User: The target is a lipase family protein, an sll1969 homolog: MNCSPLHNPVLLIHGLHDTTRIFQTLSTYLARRGWSTYSFNLKPNNGDAPLEQLAQQVVDYVDKTFSPKERLDLVGLSMGGLVSRYYIQQLGGIERAQRFVTLGTPHHGTWVAYLSRRSGCMQMRPQSDFLQQLNQDVELLEKLKFTSIWTPFDLMIVPATSSQMPIGREARVWVLGHNWVVTSALGLKAIAQALA
The starting nanobody is: QVQLQESGGGLVQAGGSLRLSCAASGTTFSISAVGWYRQAPGKEREFVATIDEDGTLAYADSVKGRFTISRDNAKNTVYLQMNSLKPEDTAVYYCAVEILLGGFGGGIEDYWGQGTQVTVSS

Predicted starting complex, target first:
């Protein structure tokens, strides 16, 4: 009779203009420490789709990949953190998720989102209807182990403090860029600590 | 430069045991994990076991319960005790160290030994 895995499966959700390749370093790091990681490509990845539509893809992936009784941990990078929040808070993911980590996620929007008029990008603007709705129910995240990881040197999340949340845990990693949260030694260690 | 010296491979009958050793030398930079990997002919290299700097252990499902990784910090040596060996365990076994890059962009770099042959006969 096989023992249960030591860790929950970890679902990794990428951000705008990314693919699963952004997680190559993280998945290697976590696998060598006993985690099983999973990811899929959000389609489209260019901001054309509303974030609710991308979150439905998370529902579909979870239903296809994991049994209904499995608990899982989620890690959302940038836009992927907001997609994951919608999944958790609005699409039933709260019943599945145990740990939730966001990496450089614009929880309160980013002024950089004004560079695009694509539907998903406009939803990430400060005070968008999407963010206002999502932030009304932020206390739902207290039902799981939530950690927001971010860098003060983030140039894609402006202001970088948009990643701060009124609940959960916060970890600052002093890395020089947005994507380095998920590839740097400091970021990798912070993620593993949040998932422990 | 980190130098890795593997030893302990050889020919053994199914059900037997071998102990692999990997001695690391010549570096002052931080090693975040040390591990064993294996490559059978015609297959991709696969993960076997790791021990990280905090003592966290991880094993491939195919070796759990049969293999044990351990570390002797005084000798800068990592061991793989392989028990209940099966013909499917036949492979070249590699020691590798995981280095977390501290520079721009981050990432992981692995330094590999030359490998040691393990052959398990039926």
């Amino acid at each position: 009779m096989n023992c249960s895995p030591l860790h929950n499966p970890v679902l990794l959700i990428h951000g705008l203009h990314d693919t699963t390749r952004i997680f190559q370093t993280l998945s290697t790091y976590l696998a060598r420490r006993g985690w099983s990681t999973y990811s899929f490509n959000l389609k489209p990845n260019n901001g054309d789709a509303p974030l609710e539509q991308l979150a439905q893809q998370v529902v579909d992936y979870v239903d296809k990949t994991f049994s209904p009784k499995e608990r899982l941990d989620l890690v959302g990078l940038s836009m992927g953190g907001l997609v994951s929040r919608y999944y958790i808070q609005q699409l039933g993911g709260i019943e599945r998720a145990q740990r939730f980590v966001t990496l450089g996620t614009p929880h309160h929007g980013t002024w950089v989102a004004y560079l695009s008029r694509r539907s998903g990008c406009m939803q990430m603007r400060p005070q968008s209807d999407f963010l206002q709705q999502l932030n009304q129910d932020v206390e739902l995240l207290e039902k799981l182990k939530f950690t927001s990881i971010w860098t003060p040197f983030d140039l894609m999340i402006v202001p970088a403090t948009s990643s701060q949340m009124p609940i959960g845990r916060e970890a600052r990693v002093w890395v020089l860029g947005h994507n380095w949260v998920v590839t740097s030694a400091l970021g990798l260690k912070a993620i593993a600590q949040a998932l422990a | 430069q980190v130098q890795l010296q593997e030893s302990g491979g050889g020919l053994v009958q199914a059900g037997g045991s071998l102990r692999l050793s990997c001695a690391a030398s010549g570096t002052t930079f931080s090693i975040s994990a040390v591990g064993w990997y294996r490559q059978a002919p015609g297959k991709e290299r696969e993960f076997v076991a790791t021990i990280d700097e905090d003592g966290t252990l991880a094993y491939a499902d195919s070796v759990k319960g049969r293999f044990t990784i351990s570390r002797d910090n005084a000798k800068n040596t990592v061991y793989l005790q392989m028990n209940s060996l099966k013909p499917e365990d036949t492979a070249v076994y590699y020691c590798a160290v995981e280095i977390l890059l501290g520079g721009f962009g981050g990432g992981i770099e692995d330094y590999w030994g030359q490998g040691t042959q393990v052959t398990v006969s039926s």
Where do they meet?

Reply: At a mostly helical target surface with basic residues (Arg32, Arg33, Lys189) beside a less polar stretch (Thr25, Thr28, Tyr29, Trp180, Thr183, Ala185). Numbering is sequential along each chain, not by an antibody scheme. All structures and binding effects here are predictions, not experimental findings.

User: The first round mutates the nanobody's alanine 33 to leucine, alanine 58 to arginine and glycine 103 to tyrosine. What happens?

Reply: The modelled interface improves, making this the parent, the design that new mutations build on. In CDR1, Leu33 rests against target Arg32, whereas alanine only grazed target Arg33. In CDR2, Arg58 keeps alanine's contact with target Arg33, reaches Gly34 and hydrogen-bonds to the Arg32 backbone. CDR3's Tyr103 hardly engages. Binder Tyr37 and Thr50 lose their hold on Arg32, and no single mutation can be credited yet.

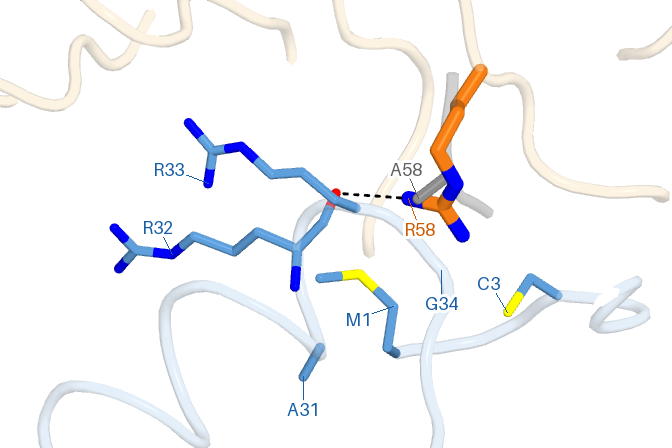
Alanine 58 to arginine near target Arg32, Arg33 and Gly34, with the old side chain gray, the new orange and target residues blue. Each close-up shows one of several predicted models, with close polar atoms joined by dashes; the discussion ignores those that don't recur across predictions.

User: What about returning arginine 58 to alanine?

Reply: That is predicted to be very harmful, leaving no reliable binding arrangement. Alanine's side chain cannot hydrogen-bond to the target Arg32 backbone, so arginine's reach and donor groups probably matter in this parent.

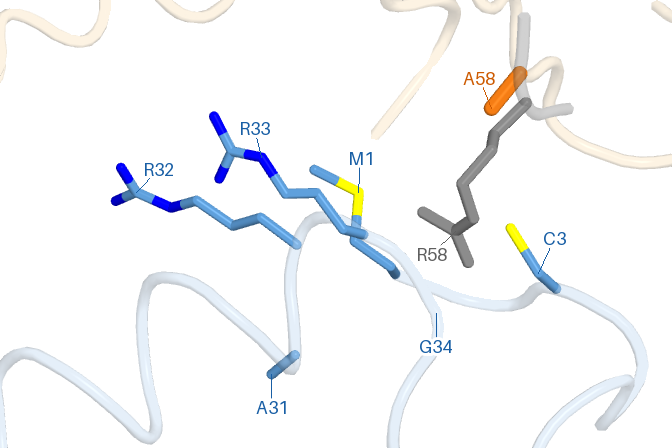
Arginine 58 to alanine, with target Arg32, Arg33 and Gly34.

User: And glutamate 53 to glutamine?

Reply: The modelled interface deteriorates sharply. This CDR2 glutamate forms a salt bridge with target Lys189, which neutral glutamine only brushes. Binder Ser32, Arg58 and Glu98 also lose polar contacts, despite new ones from framework Tyr37 and Phe47. The two side chains are similar in size, so charge is the likely issue.

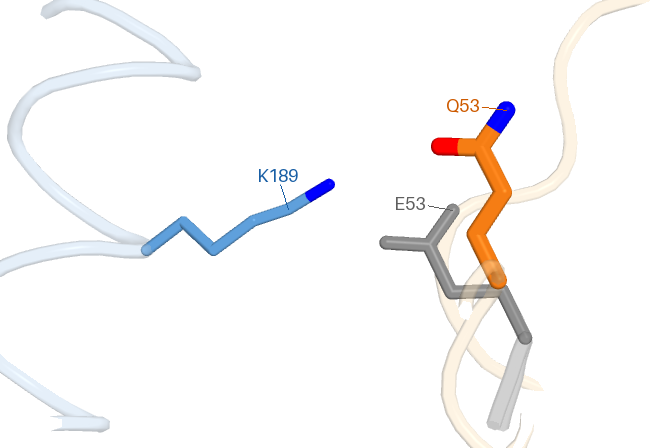
Glutamate 53 to glutamine, with target Lys189.

User: Arginine 58 to histidine, glycine 107 to isoleucine and isoleucine 108 to valine?

Reply: Together they are predicted to destabilize the complex severely, and its geometry becomes uncertain. Besides Arg58's hydrogen bond, they put at risk CDR3's Gly107, bonded backbone to backbone with target Thr183, and Ile108, lying across target Thr25, Thr28 and Tyr29. Any of the three could be responsible.

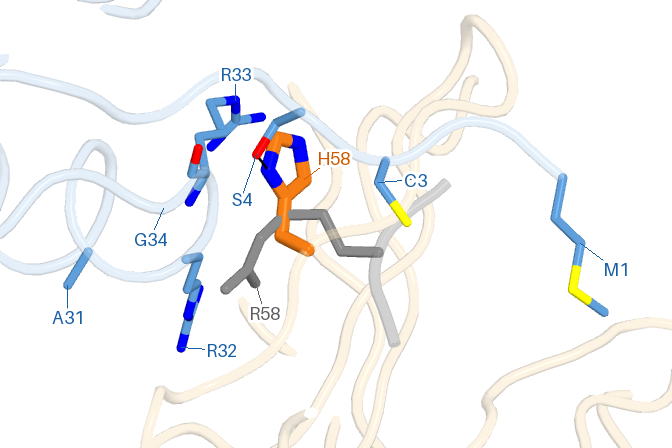
Arginine 58 to histidine, with target Ala31, Arg32, Arg33 and Gly34.

User: How does glycine 106 to tryptophan fare?

Reply: It is predicted to be harmful. Glycine only skims target Thr183 and Ser184, while tryptophan presses against Thr183, so contacts don't explain the loss. This CDR3 turn may need glycine's flexibility.

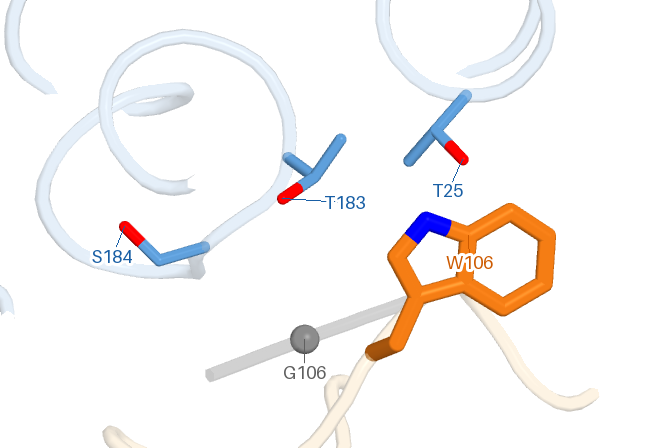
Glycine 106 to tryptophan, with target Thr25, Thr183 and Ser184.

User: Aspartate 110 to proline?

Reply: The modelled interface deteriorates badly, with no dependable placement of the nanobody. CDR3's Asp110 pairs with target Arg32. Proline removes that charge and constrains the backbone, and either could hurt.

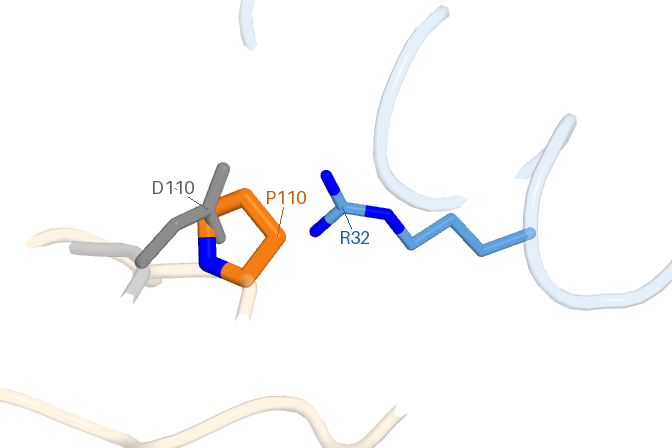
Aspartate 110 to proline, with target Arg32.

User: What does phenylalanine 104 to valine do?

Reply: It is predicted to stabilize the complex, and becomes part of the parent. The CDR3 phenylalanine lies against target Leu176 and Trp180, whereas valine makes no lasting contact here. That doesn't explain the gain, though a smaller side chain might let the loop settle more easily.

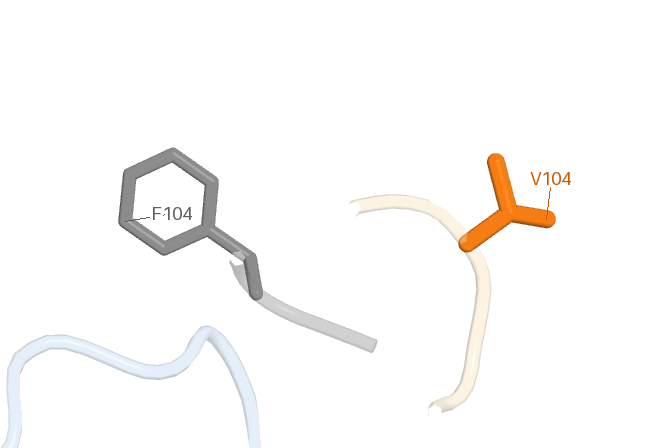
Phenylalanine 104 to valine, with the old binder laid onto the new pose and no target residue close enough to draw.

User: Serine 32 to tryptophan, glycine 107 to tyrosine and aspartate 110 to tyrosine?

Reply: This set is predicted to be harmful. The nanobody shifts, with Trp32 meeting target Tyr29, Ala185 and Lys189, and Tyr110 meeting target Thr28 and Arg32. Gone are Ser32's backbone hydrogen bond to target Arg33, Gly107's to Thr183, the Asp110 and Glu98 salt bridges to Arg32, and Leu100's packing. The new contacts apparently cannot compensate.

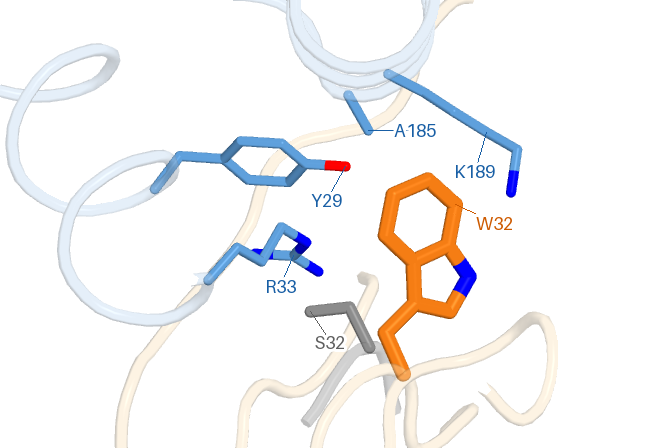
Serine 32 to tryptophan, with target Tyr29, Arg33, Ala185 and Lys189.

User: Leucine 33 to phenylalanine, arginine 58 to tyrosine and glycine 105 to valine?

Reply: A steep deterioration of the modelled interface follows, without a trustworthy arrangement. Rings replace two residues that hold target Arg32, and valine may stiffen CDR3 where glycine lightly touches target Trp180 and Thr183. Their effects cannot be separated.

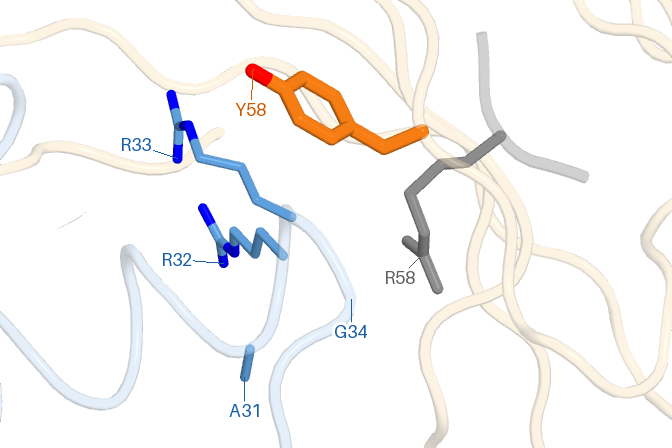
Arginine 58 to tyrosine, with target Ala31, Arg32, Arg33 and Gly34.

User: Leucine 101 to asparagine, glycine 106 to leucine and aspartate 110 to asparagine?

Reply: These are predicted to destabilize the complex greatly, leaving the binding mode unresolved. Leu101 and Gly106 have only glancing contacts around target Thr183. Neutralizing Asp110's charge opposite target Arg32 is a plausible cause, but so is replacing Gly106 again.

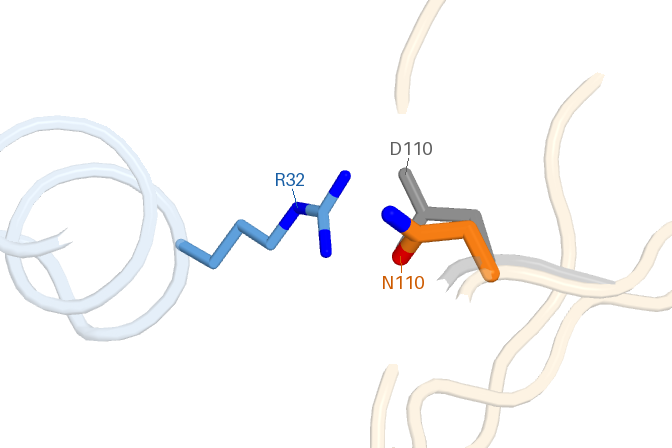
Aspartate 110 to asparagine beside target Arg32, with the variant laid onto the earlier design's pose.

User: Phenylalanine 29 to serine, glutamate 53 to aspartate and isoleucine 99 to valine?

Reply: The combination is predicted to be helpful and becomes the parent. In the outgoing parent, Glu53 pairs with target Arg33, while the shorter Asp53 keeps the charge and pairs with Lys189. Binder positions 29 and 99 make no persistent target contact before or after, but could influence loop shape, so aspartate cannot take sole credit.

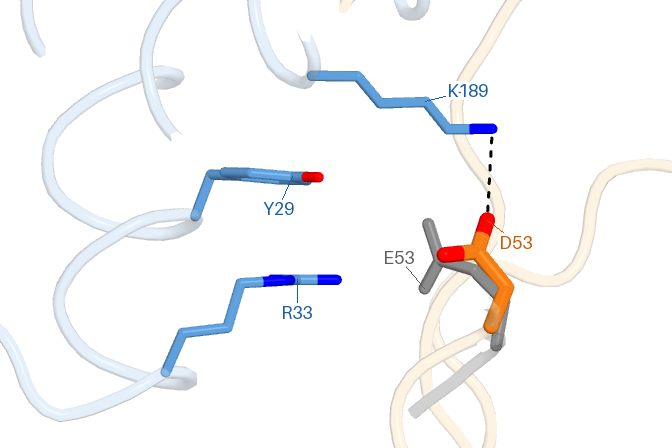
Glutamate 53 to aspartate, with target Tyr29, Arg33 and Lys189.

User: Leucine 33 to tryptophan, valine 104 to glycine and isoleucine 108 to serine?

Reply: The prediction is strongly harmful, with no convincing fit. Val104, which now touches target Trp180, and Ile108, which covers target Thr25, Thr28 and Tyr29, both give up nonpolar bulk. Tryptophan may also crowd target Arg32.

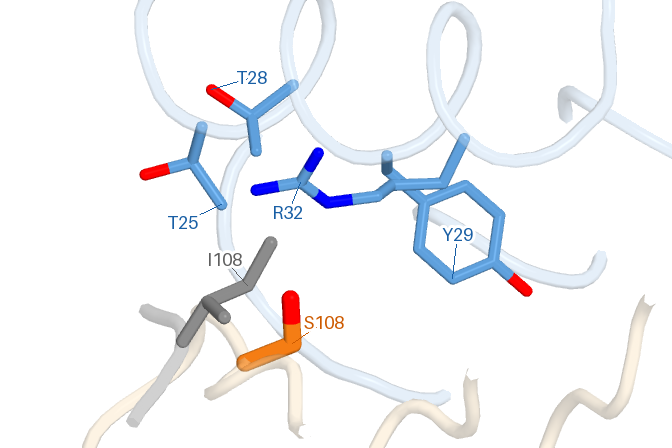
Isoleucine 108 to serine, with target Thr25, Thr28, Tyr29 and Arg32.

User: Aspartate 52 to tyrosine, valine 104 to threonine and glycine 105 to arginine?

Reply: Here the modelled interface deteriorates. CDR2's Tyr52 trades a salt bridge with target Arg33 for packing and a hydrogen bond to the Arg32 backbone. Thr104 recedes from target Trp180, and Arg105 leans on it but loses glycine's backbone bond to Thr183. Binder Ser32 and Arg58 also lose contact with Arg33, so the losses probably outweigh the added packing.

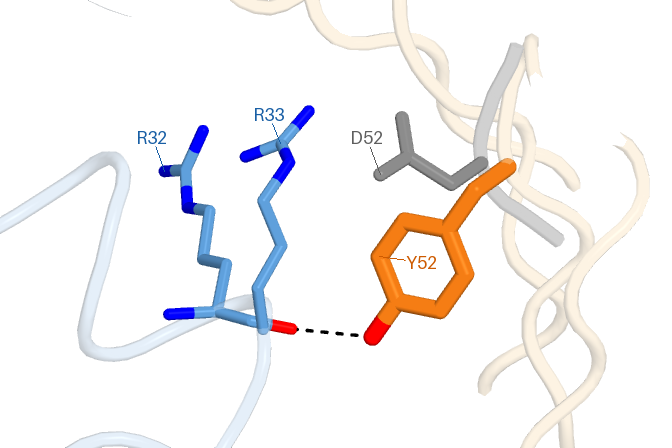
Aspartate 52 to tyrosine, with target Arg32 and Arg33.

User: Serine 32 to glutamate, glycine 107 to serine and aspartate 110 to glycine?

Reply: Heavy destabilization of the complex is predicted, and no pose is credible. The parent's residues bond to target Arg33, Thr183 and Arg32 respectively. A new acid at position 32 apparently does not make up for disturbing these links.

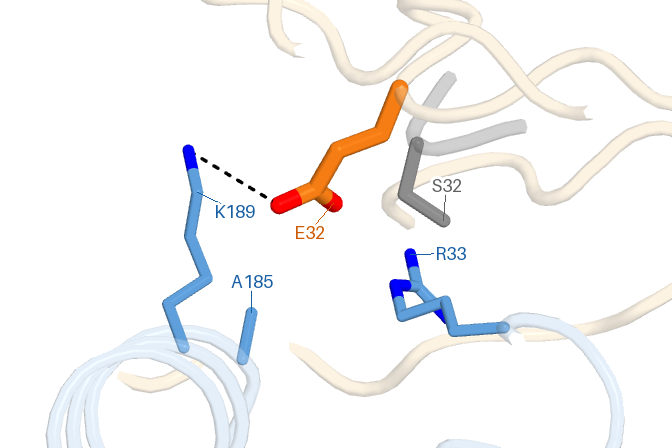
Serine 32 to glutamate, with target Arg33, Ala185 and Lys189.

User: Serine 32 to threonine, aspartate 52 to glycine and glycine 105 to arginine?

Reply: They are predicted to be harmful. Thr32 loses serine's backbone bond to target Arg33, Gly52 loses the salt bridge to it, and Arg105 loses the bond to target Thr183. Nothing substantial replaces these links, which likely explains the decline.

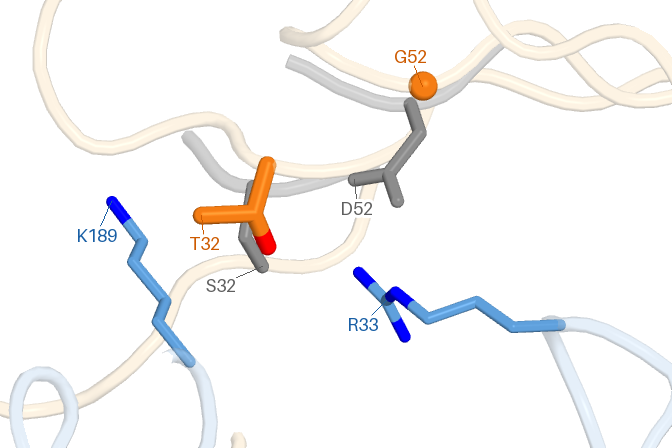
Serine 32 to threonine and aspartate 52 to glycine, with target Arg33 and Lys189.

User: Which design is best overall?

Reply: The parent carrying Ser29, Leu33, Asp53, Arg58, Val99, Tyr103 and Val104. Its modelled interface is confident and greatly improved over the start: QVQLQESGGGLVQAGGSLRLSCAASGTTSSISLVGWYRQAPGKEREFVATIDDDGTLRYADSVKGRFTISRDNAKNTVYLQMNSLKPEDTAVYYCAVEVLLGYVGGGIEDYWGQGTQVTVSS

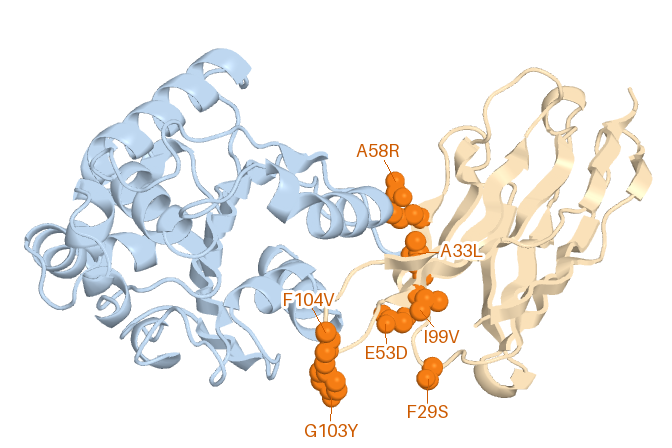
The whole final complex, target pale blue and binder pale orange, with side chains that differ from the start as orange spheres.

User: What does this target want from a binder?

Reply: The predictions favor acids facing its basic residues: Asp52 at target Arg33, Asp53 at Lys189, Asp110 at Arg32, and Glu98 bridging both arginines. They also favor Arg58 reaching the target Arg32 backbone, and a small Ser32 bonding through its own backbone to Arg33.

Moderately sized aliphatic side chains supply the packing: Leu33 on target Arg32, Leu100 on Tyr29 and Ala185, Val104 by Trp180, and Ile108 across Thr25, Thr28 and Tyr29. Glycines at binder positions 105 to 107 bring the CDR3 backbone against target Thr183.

The predictions argue against removing those acids, replacing Arg58 or adding bulk to the glycine stretch. Single mutations support this at positions 53, 58, 106 and 110, and support valine over phenylalanine at 104. The other preferences are less certain, resting on combined mutations or contacts alone.